Target, the ubiquitin-like protein NEDD8: MLIKVKTLTGKEIEIDIEPTDKVDRIKERVEEKEGIPPQQQRLIFSGKQMNDDKTAADYKVQGGSVLHLVLALRGGDSILTPCV

Starting nanobody: QVQLQESGGGLVQAGGSLTLSCAVSGLTSGLFLIGWFRQAPGKEREFVAAIEVYFGEPYYTDSVKGRFTISRDNAKNTVFLQMNSLKPEDTAVYYCAAAKITEDMDWDRAGDYDYWGQGTQVTVSS

The site spanned NEDD8's hydrophobic patch (Leu8, Ile44, His68, Val70), the loop from Ser46 to Asn51, and the tail from Leu80 to Val84. The nanobody's CDR1 and CDR2 lay over the patch and tail, while CDR3 and part of CDR2 met the loop. Numbering is sequential along each chain rather than by an antibody scheme, and all replacements were in the binder. Every structure and binding effect here was computed, not measured.

Round 1 tried Y54M and I101Q, and predicted affinity decreased. Binder Tyr54 had rested against target Leu8 and the tail, and binder Ile101 against target Lys48. The variant could not be placed reliably, leaving the cause open, and the starting sequence remained the working design.

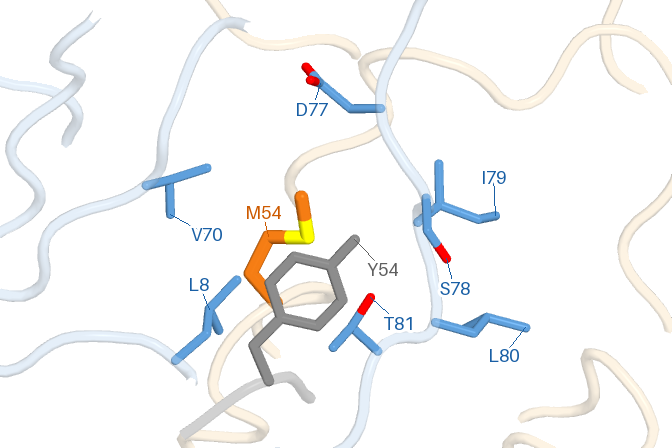
Y54M near target Leu8, Val70, Leu80 and Thr81, with the old side chain gray, the new one orange and target residues blue. In every panel, a dashed line is a polar contact in that particular model; the discussion ignores those that don't recur across predictions.

In round 2, F55Y, T102F and E103H ranked lower, with no dependable binding mode. Binder Phe55 had sat on target Leu8, His68 and Val70, where an added hydroxyl might be costly to bury. Binder Thr102 and Glu103 had hydrogen-bonded to target Gln49 and Asn51, respectively.

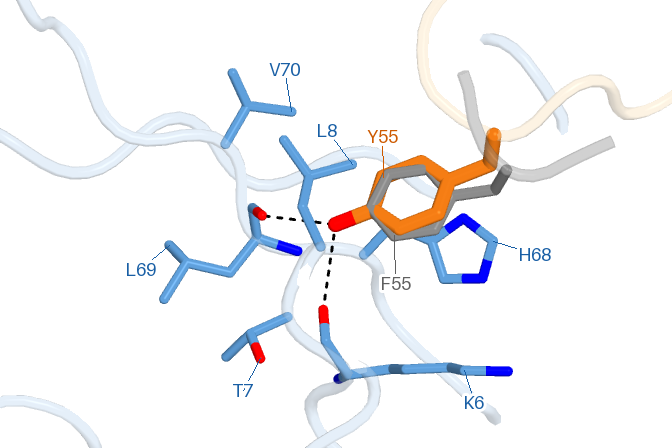
F55Y beside target Leu8, His68 and Val70.

Round 3 combined F32Y with P58T and was favored by the calculation, becoming the working design. Binder Tyr32 lay against target Pro82 as phenylalanine had, an aromatic face suiting the proline ring. Binder position 58 made no lasting contact before or after, so the contacts did not explain the gain.

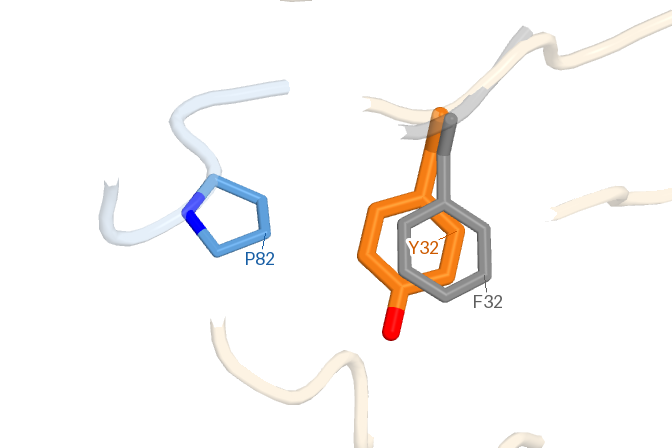
F32Y next to target Pro82.

With Y54T, F55M and T102Y, round 4 was predicted to bind much more weakly. Binder Tyr54, by then hydrogen-bonded to the backbone of target Thr81, and Phe55 had both covered target Leu8. Removing neighboring rings may have left too little nonpolar contact, although the new arrangement was unresolved.

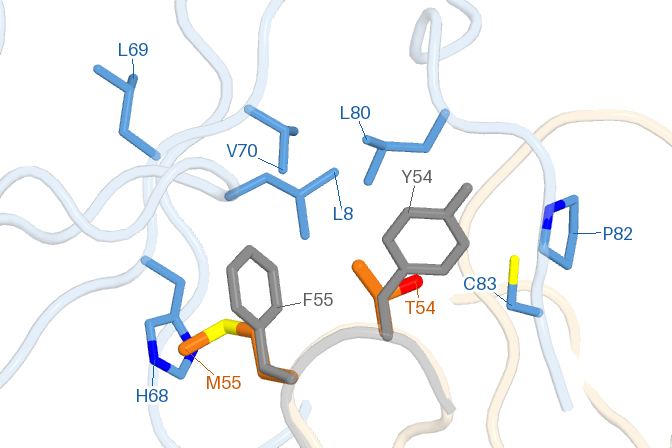
F55M and Y54T overlaid on the earlier pose, near target Leu8, His68, Val70 and Pro82.

The round 5 variant, L31Y and Y32S, was expected to be a weaker binder. Binder Leu31 had fitted among target Ile44, Val70 and Leu80, possibly a tight space for tyrosine, while serine offered target Pro82 no ring. No convincing complex emerged to test either idea.

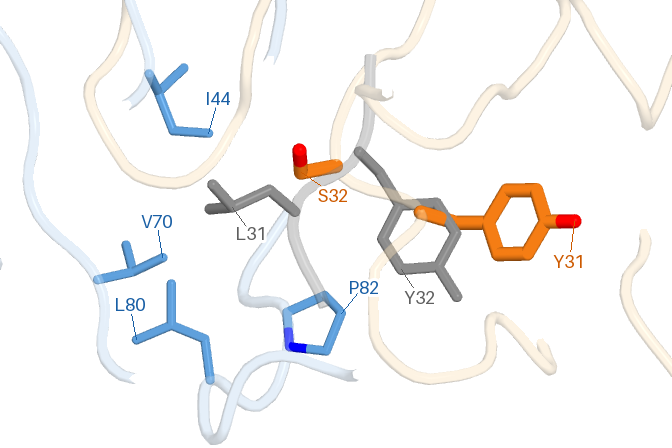
L31Y and Y32S superposed on the earlier pose, with target Ile44, Val70, Leu80 and Pro82.

Round 6 made L27N and T28S, and predicted affinity fell sharply. Binder Leu27 had leaned on target Pro82, which binder Thr28 only grazed. Losing the leucine's nonpolar surface was a plausible cause, but the variant's placement was uncertain.

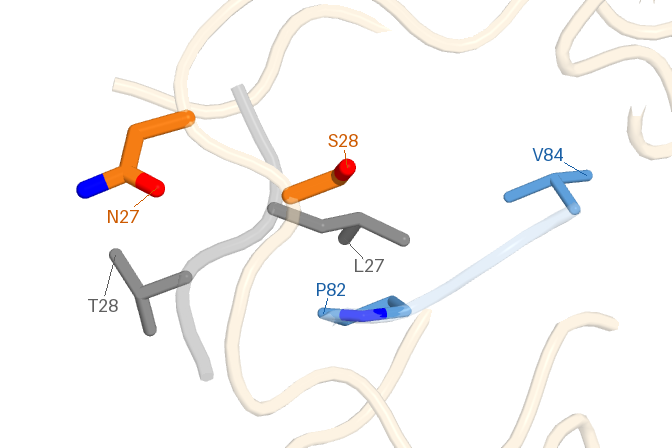
L27N and T28S set on the earlier pose, beside target Pro82 and Val84.

T28N, G30K and F55E, in round 7, ranked far lower and gave no trustworthy pose. Binder Gly30 had formed a backbone hydrogen bond with target Leu80, a close approach that a side chain might obstruct. Glutamate at binder position 55 would also bring a charge to the hydrophobic patch.

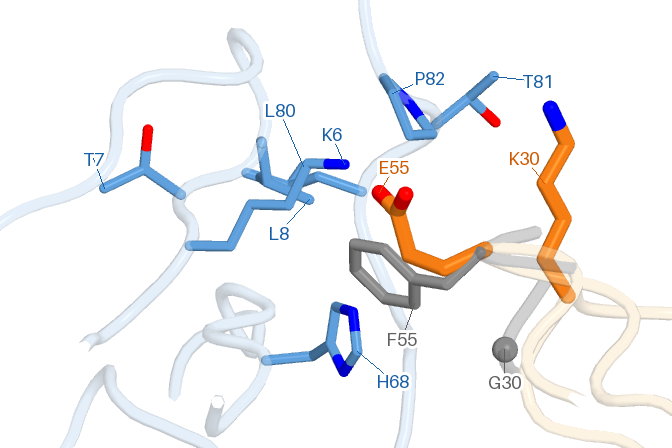
F55E and G30K near target Leu8, His68 and Leu80.

Round 8 paired Y59N with E103D and was strongly disfavored by the calculation. Binder Tyr59 had covered target Ser46 and Gly47, hydrogen-bonding to the latter's backbone, and binder Glu103 had reached target Asn51. Both replacements were shorter and may have fallen short of the loop, though no reliable structure showed this.

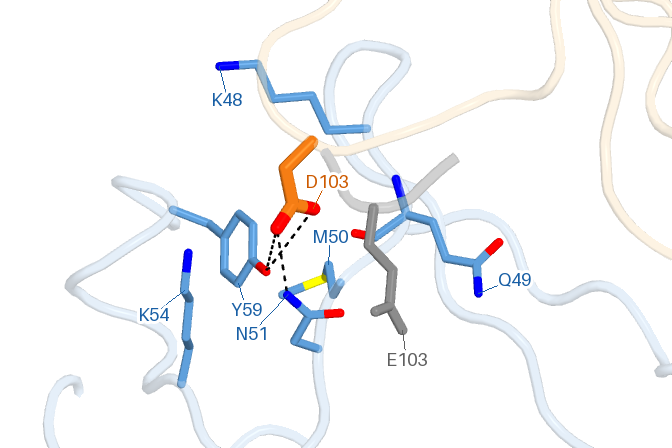
E103D with target Lys48, Gln49 and Asn51.

In round 9, Y54N and Y59W were predicted to bind more tightly and joined the working design. Binder Asn54 only brushed target Leu8 and the tail, giving up the tyrosine's packing and its bond to target Thr81. Binder Trp59 lost the hydrogen bond to target Gly47 but still covered that residue and Ser46, and the binder's Met105 gained a backbone hydrogen bond with target Lys48. A broad indole may suit the exposed backbone around a glycine, but neither replacement could be credited alone.

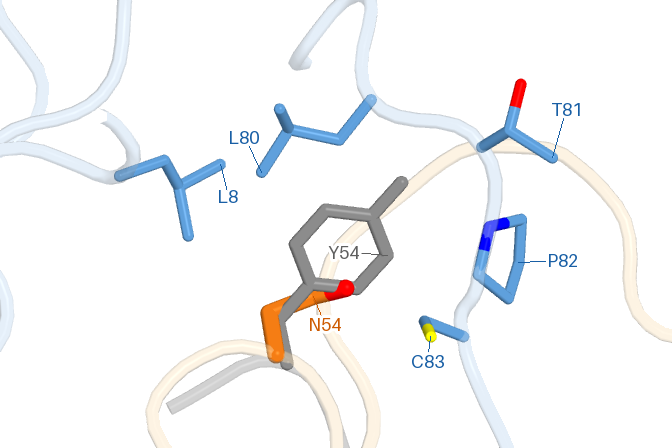
Y54N near target Leu8 and the tail from Leu80 to Cys83.

Round 10 introduced F55L, K100L and W107F, and predicted affinity decreased greatly. Binder Phe55 had now spanned target Thr7, Leu8, His68 and Val70, whereas binder Trp107 just skimmed target Ser46 and Lys100 had no regular partner. This made the lost Phe55 ring the likeliest cause, although the new contacts could not be determined.

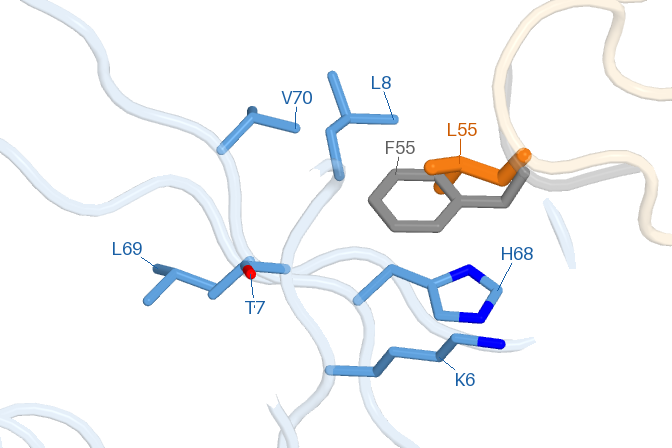
F55L overlaid on the earlier pose, among target Thr7, Leu8, His68 and Val70.

For round 11, Y32N, N54I and D106Y gave what was expected to be a much weaker binder, with no settled orientation. Binder Tyr32 and Asn54 had been making little or no contact, but binder Asp106 had formed a salt bridge with target Lys48. An uncharged tyrosine could not preserve that pairing, which may account for the drop.

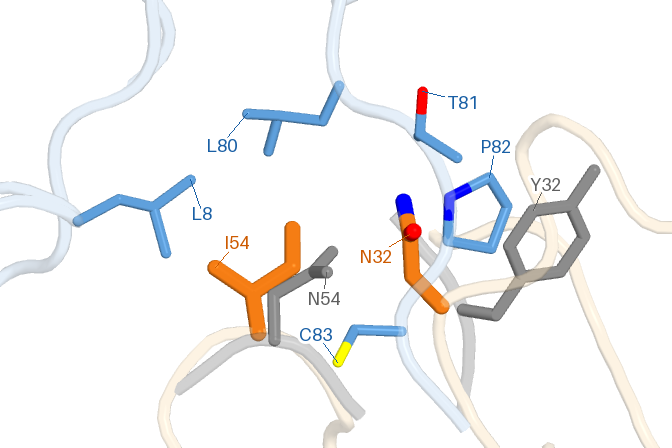
N54I and Y32N placed on the earlier pose, near target Leu8, Leu80 and Pro82.

Round 12, G30L with F55L, ranked much lower. It put a branched side chain where the binder's backbone had bonded to target Leu80, and removed the flat ring from target Leu8 and His68. Either could have spoiled the fit, and the complex was too uncertain to tell.

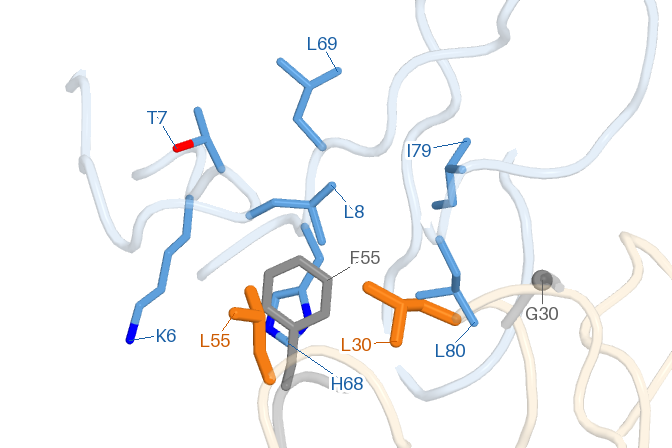
F55L and G30L with target Leu8, His68, Ile79 and Leu80.

N54F and W59M followed in round 13 and were predicted to bind far more weakly, without a credible pose. Phenylalanine restored a ring near target Leu8 and the tail, where binder Asn54 had made only light contact, while methionine removed one from target Ser46 and Gly47. Together with rounds 8 and 9, this suggested that aromatic character mattered more at binder position 59 than at 54.

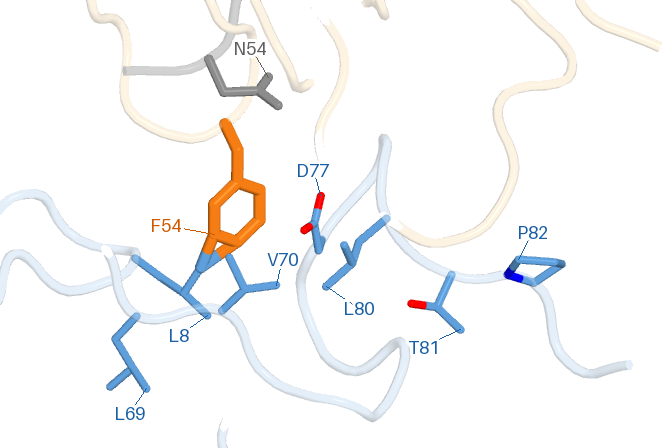
N54F near target Leu8, Val70, Leu80 and Pro82.

Round 14 brought I34L, W107Y and G111E; predicted affinity increased, and all were carried forward. Binder Leu34 grazed target Cys83, where isoleucine had made no regular contact, and packing on that cysteine passed from binder Asn74 to Leu27. Binder Tyr107 skimmed target Ser46 as tryptophan had, and position 111 still lacked a steady partner. These small shifts offered no clear explanation.

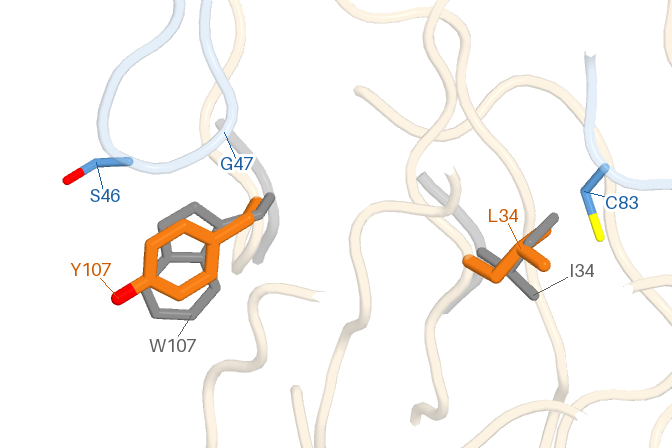
W107Y and I34L with target Ser46, Gly47 and Cys83.

In round 15, Y32F and F55I were heavily disfavored by the calculation. Binder position 32 had no stable contact either way. Binder Phe55 had covered target Lys6, Thr7, Leu8, His68 and Val70, but isoleucine kept only His68 and picked up Ile44. The binder's Leu27, Glu57 and Asn77 also lost their contacts with target Cys83, His68 and Val84, respectively. A compact, branched side chain apparently could not span the patch as the ring had.

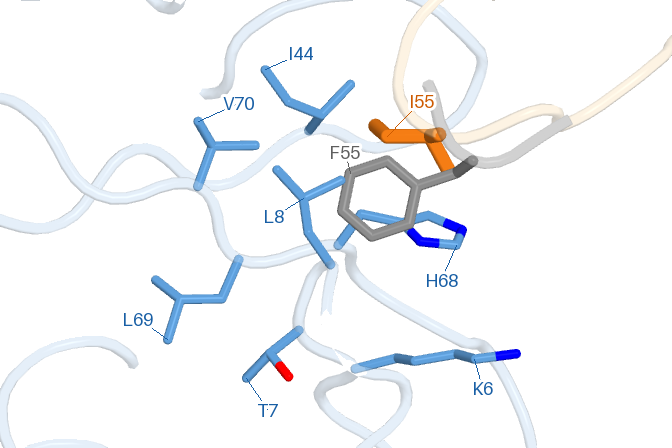
F55I among target Leu8, Ile44, His68 and Val70.

Round 16 tested Y32F, I101G and M105F, which ranked far lower and could not be positioned with confidence. Binder Ile101 had lain against target Gly47 and Lys48, and glycine would remove that packing while probably loosening CDR3. Binder Met105 had bonded to Lys48 through the backbone, so the effect of changing its side chain was harder to judge.

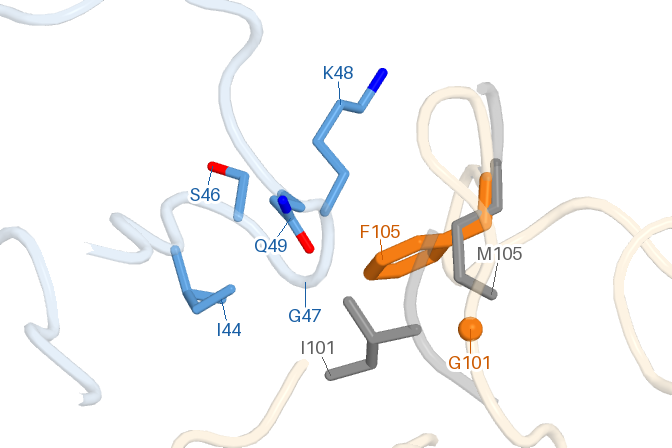
I101G and M105F superposed on the earlier pose, along target Ile44 and Ser46 to Gln49.

With L31K and E103S in round 17, predicted affinity dropped steeply. Lysine would place a positive charge where binder Leu31 had met target Ile44, Val70, Leu80 and the like-charged Arg42. Serine probably lacked the reach of binder Glu103 toward target Asn51. No firm pose was available to check either inference.

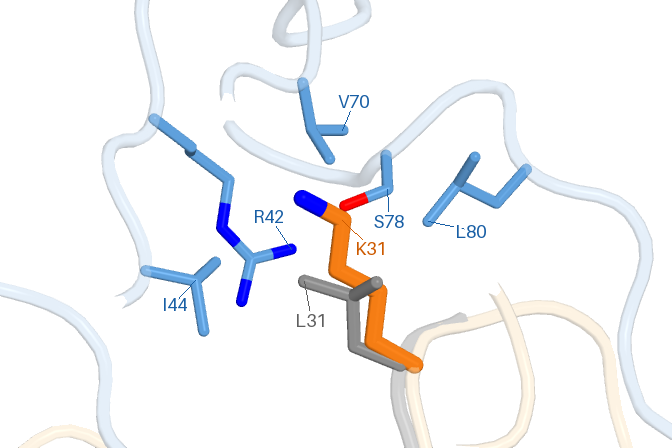
L31K near target Arg42, Ile44, Val70 and Leu80.

Round 18, L31I with L33N, was expected to be a stronger binder and became the working design. Binder Ile31 kept only target Ile44 from the leucine's contacts, but Asn33 hydrogen-bonded to the backbone of target Gly47, which Leu33 had merely grazed. CDR1 also resettled on the tail: binder Leu27 moved from target Cys83 to Pro82, Tyr32 returned to Pro82, and Gly30 regained its bond with target Leu80. Binder Met105 lost its bond to target Lys48. The new polar contact and the reseated loop may both have helped.

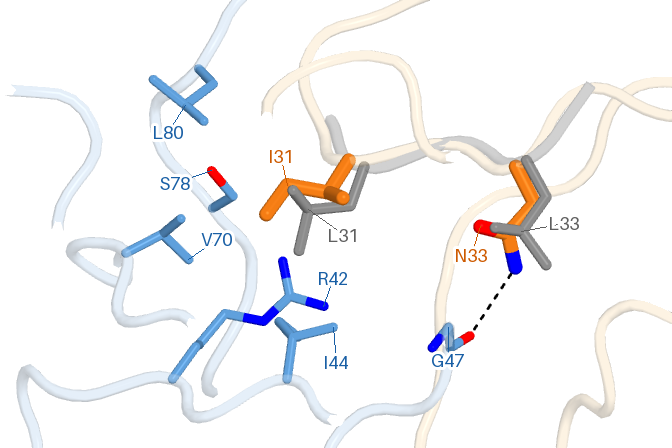
L31I and L33N with target Ile44, Gly47, Val70 and Leu80.

In round 19, G30W and W59S were predicted to bind much more weakly, leaving no reliable complex. Tryptophan may have crowded the approach of binder position 30 to target Leu80, while serine could not cover target Ser46 and Gly47 as binder Trp59 had.

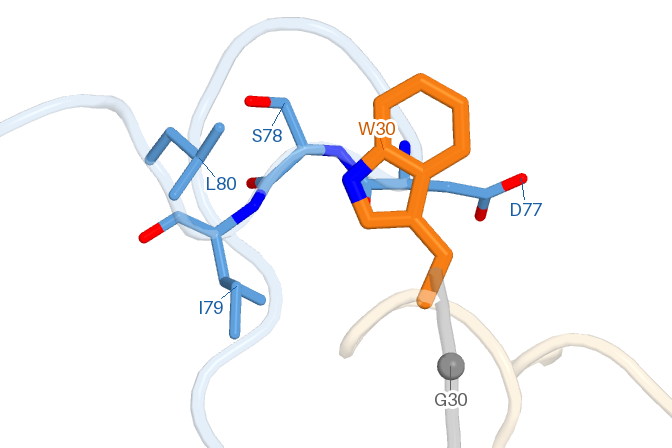
G30W beside target Asp77 to Leu80.

The round 18 design was the best overall, carrying L31I, F32Y, L33N, I34L, Y54N, P58T, Y59W, W107Y and G111E. It ranked far higher than the start, with a confidently predicted interface.

Final nanobody: QVQLQESGGGLVQAGGSLTLSCAVSGLTSGIYNLGWFRQAPGKEREFVAAIEVNFGETWYTDSVKGRFTISRDNAKNTVFLQMNSLKPEDTAVYYCAAAKITEDMDYDRAEDYDYWGQGTQVTVSS

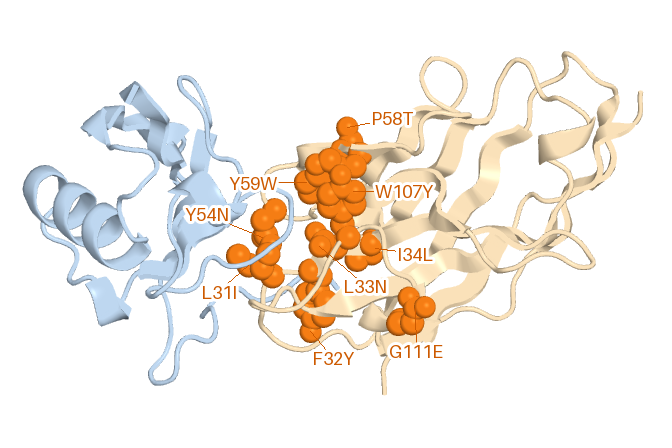
The final complex, with NEDD8 pale blue, the nanobody pale orange and the side chains that differ from the start as orange spheres.

Because replacements always came in groups, the preferences at single positions remained inferences. On NEDD8's hydrophobic patch, the predictions favored phenylalanine at binder position 55, across target Leu8, His68 and Val70, and an aliphatic side chain at 31, against target Ile44. Along the tail, they favored binder Gly30 for the backbone bond to target Leu80, with Leu27 and Tyr32 on target Pro82. Binder position 54 tolerated asparagine despite its lighter contact.

Around target Ser46 and Gly47, the favored binder residues were a large aromatic at 59 and a hydrogen-bonding asparagine at 33. In CDR3 they were Ile101 packed along the target loop, Thr102 pairing backbones with target Gln49, Glu103 reaching target Asn51, and Asp106 countering target Lys48.

The calculation disfavored every variant that replaced binder Phe55, even with tyrosine or leucine, gave position 30 a side chain, or removed the ring at 59. The same held for those that put a charged or aromatic residue at 31, substituted Leu27 or any of Ile101 to Glu103, or gave up the acid at 106.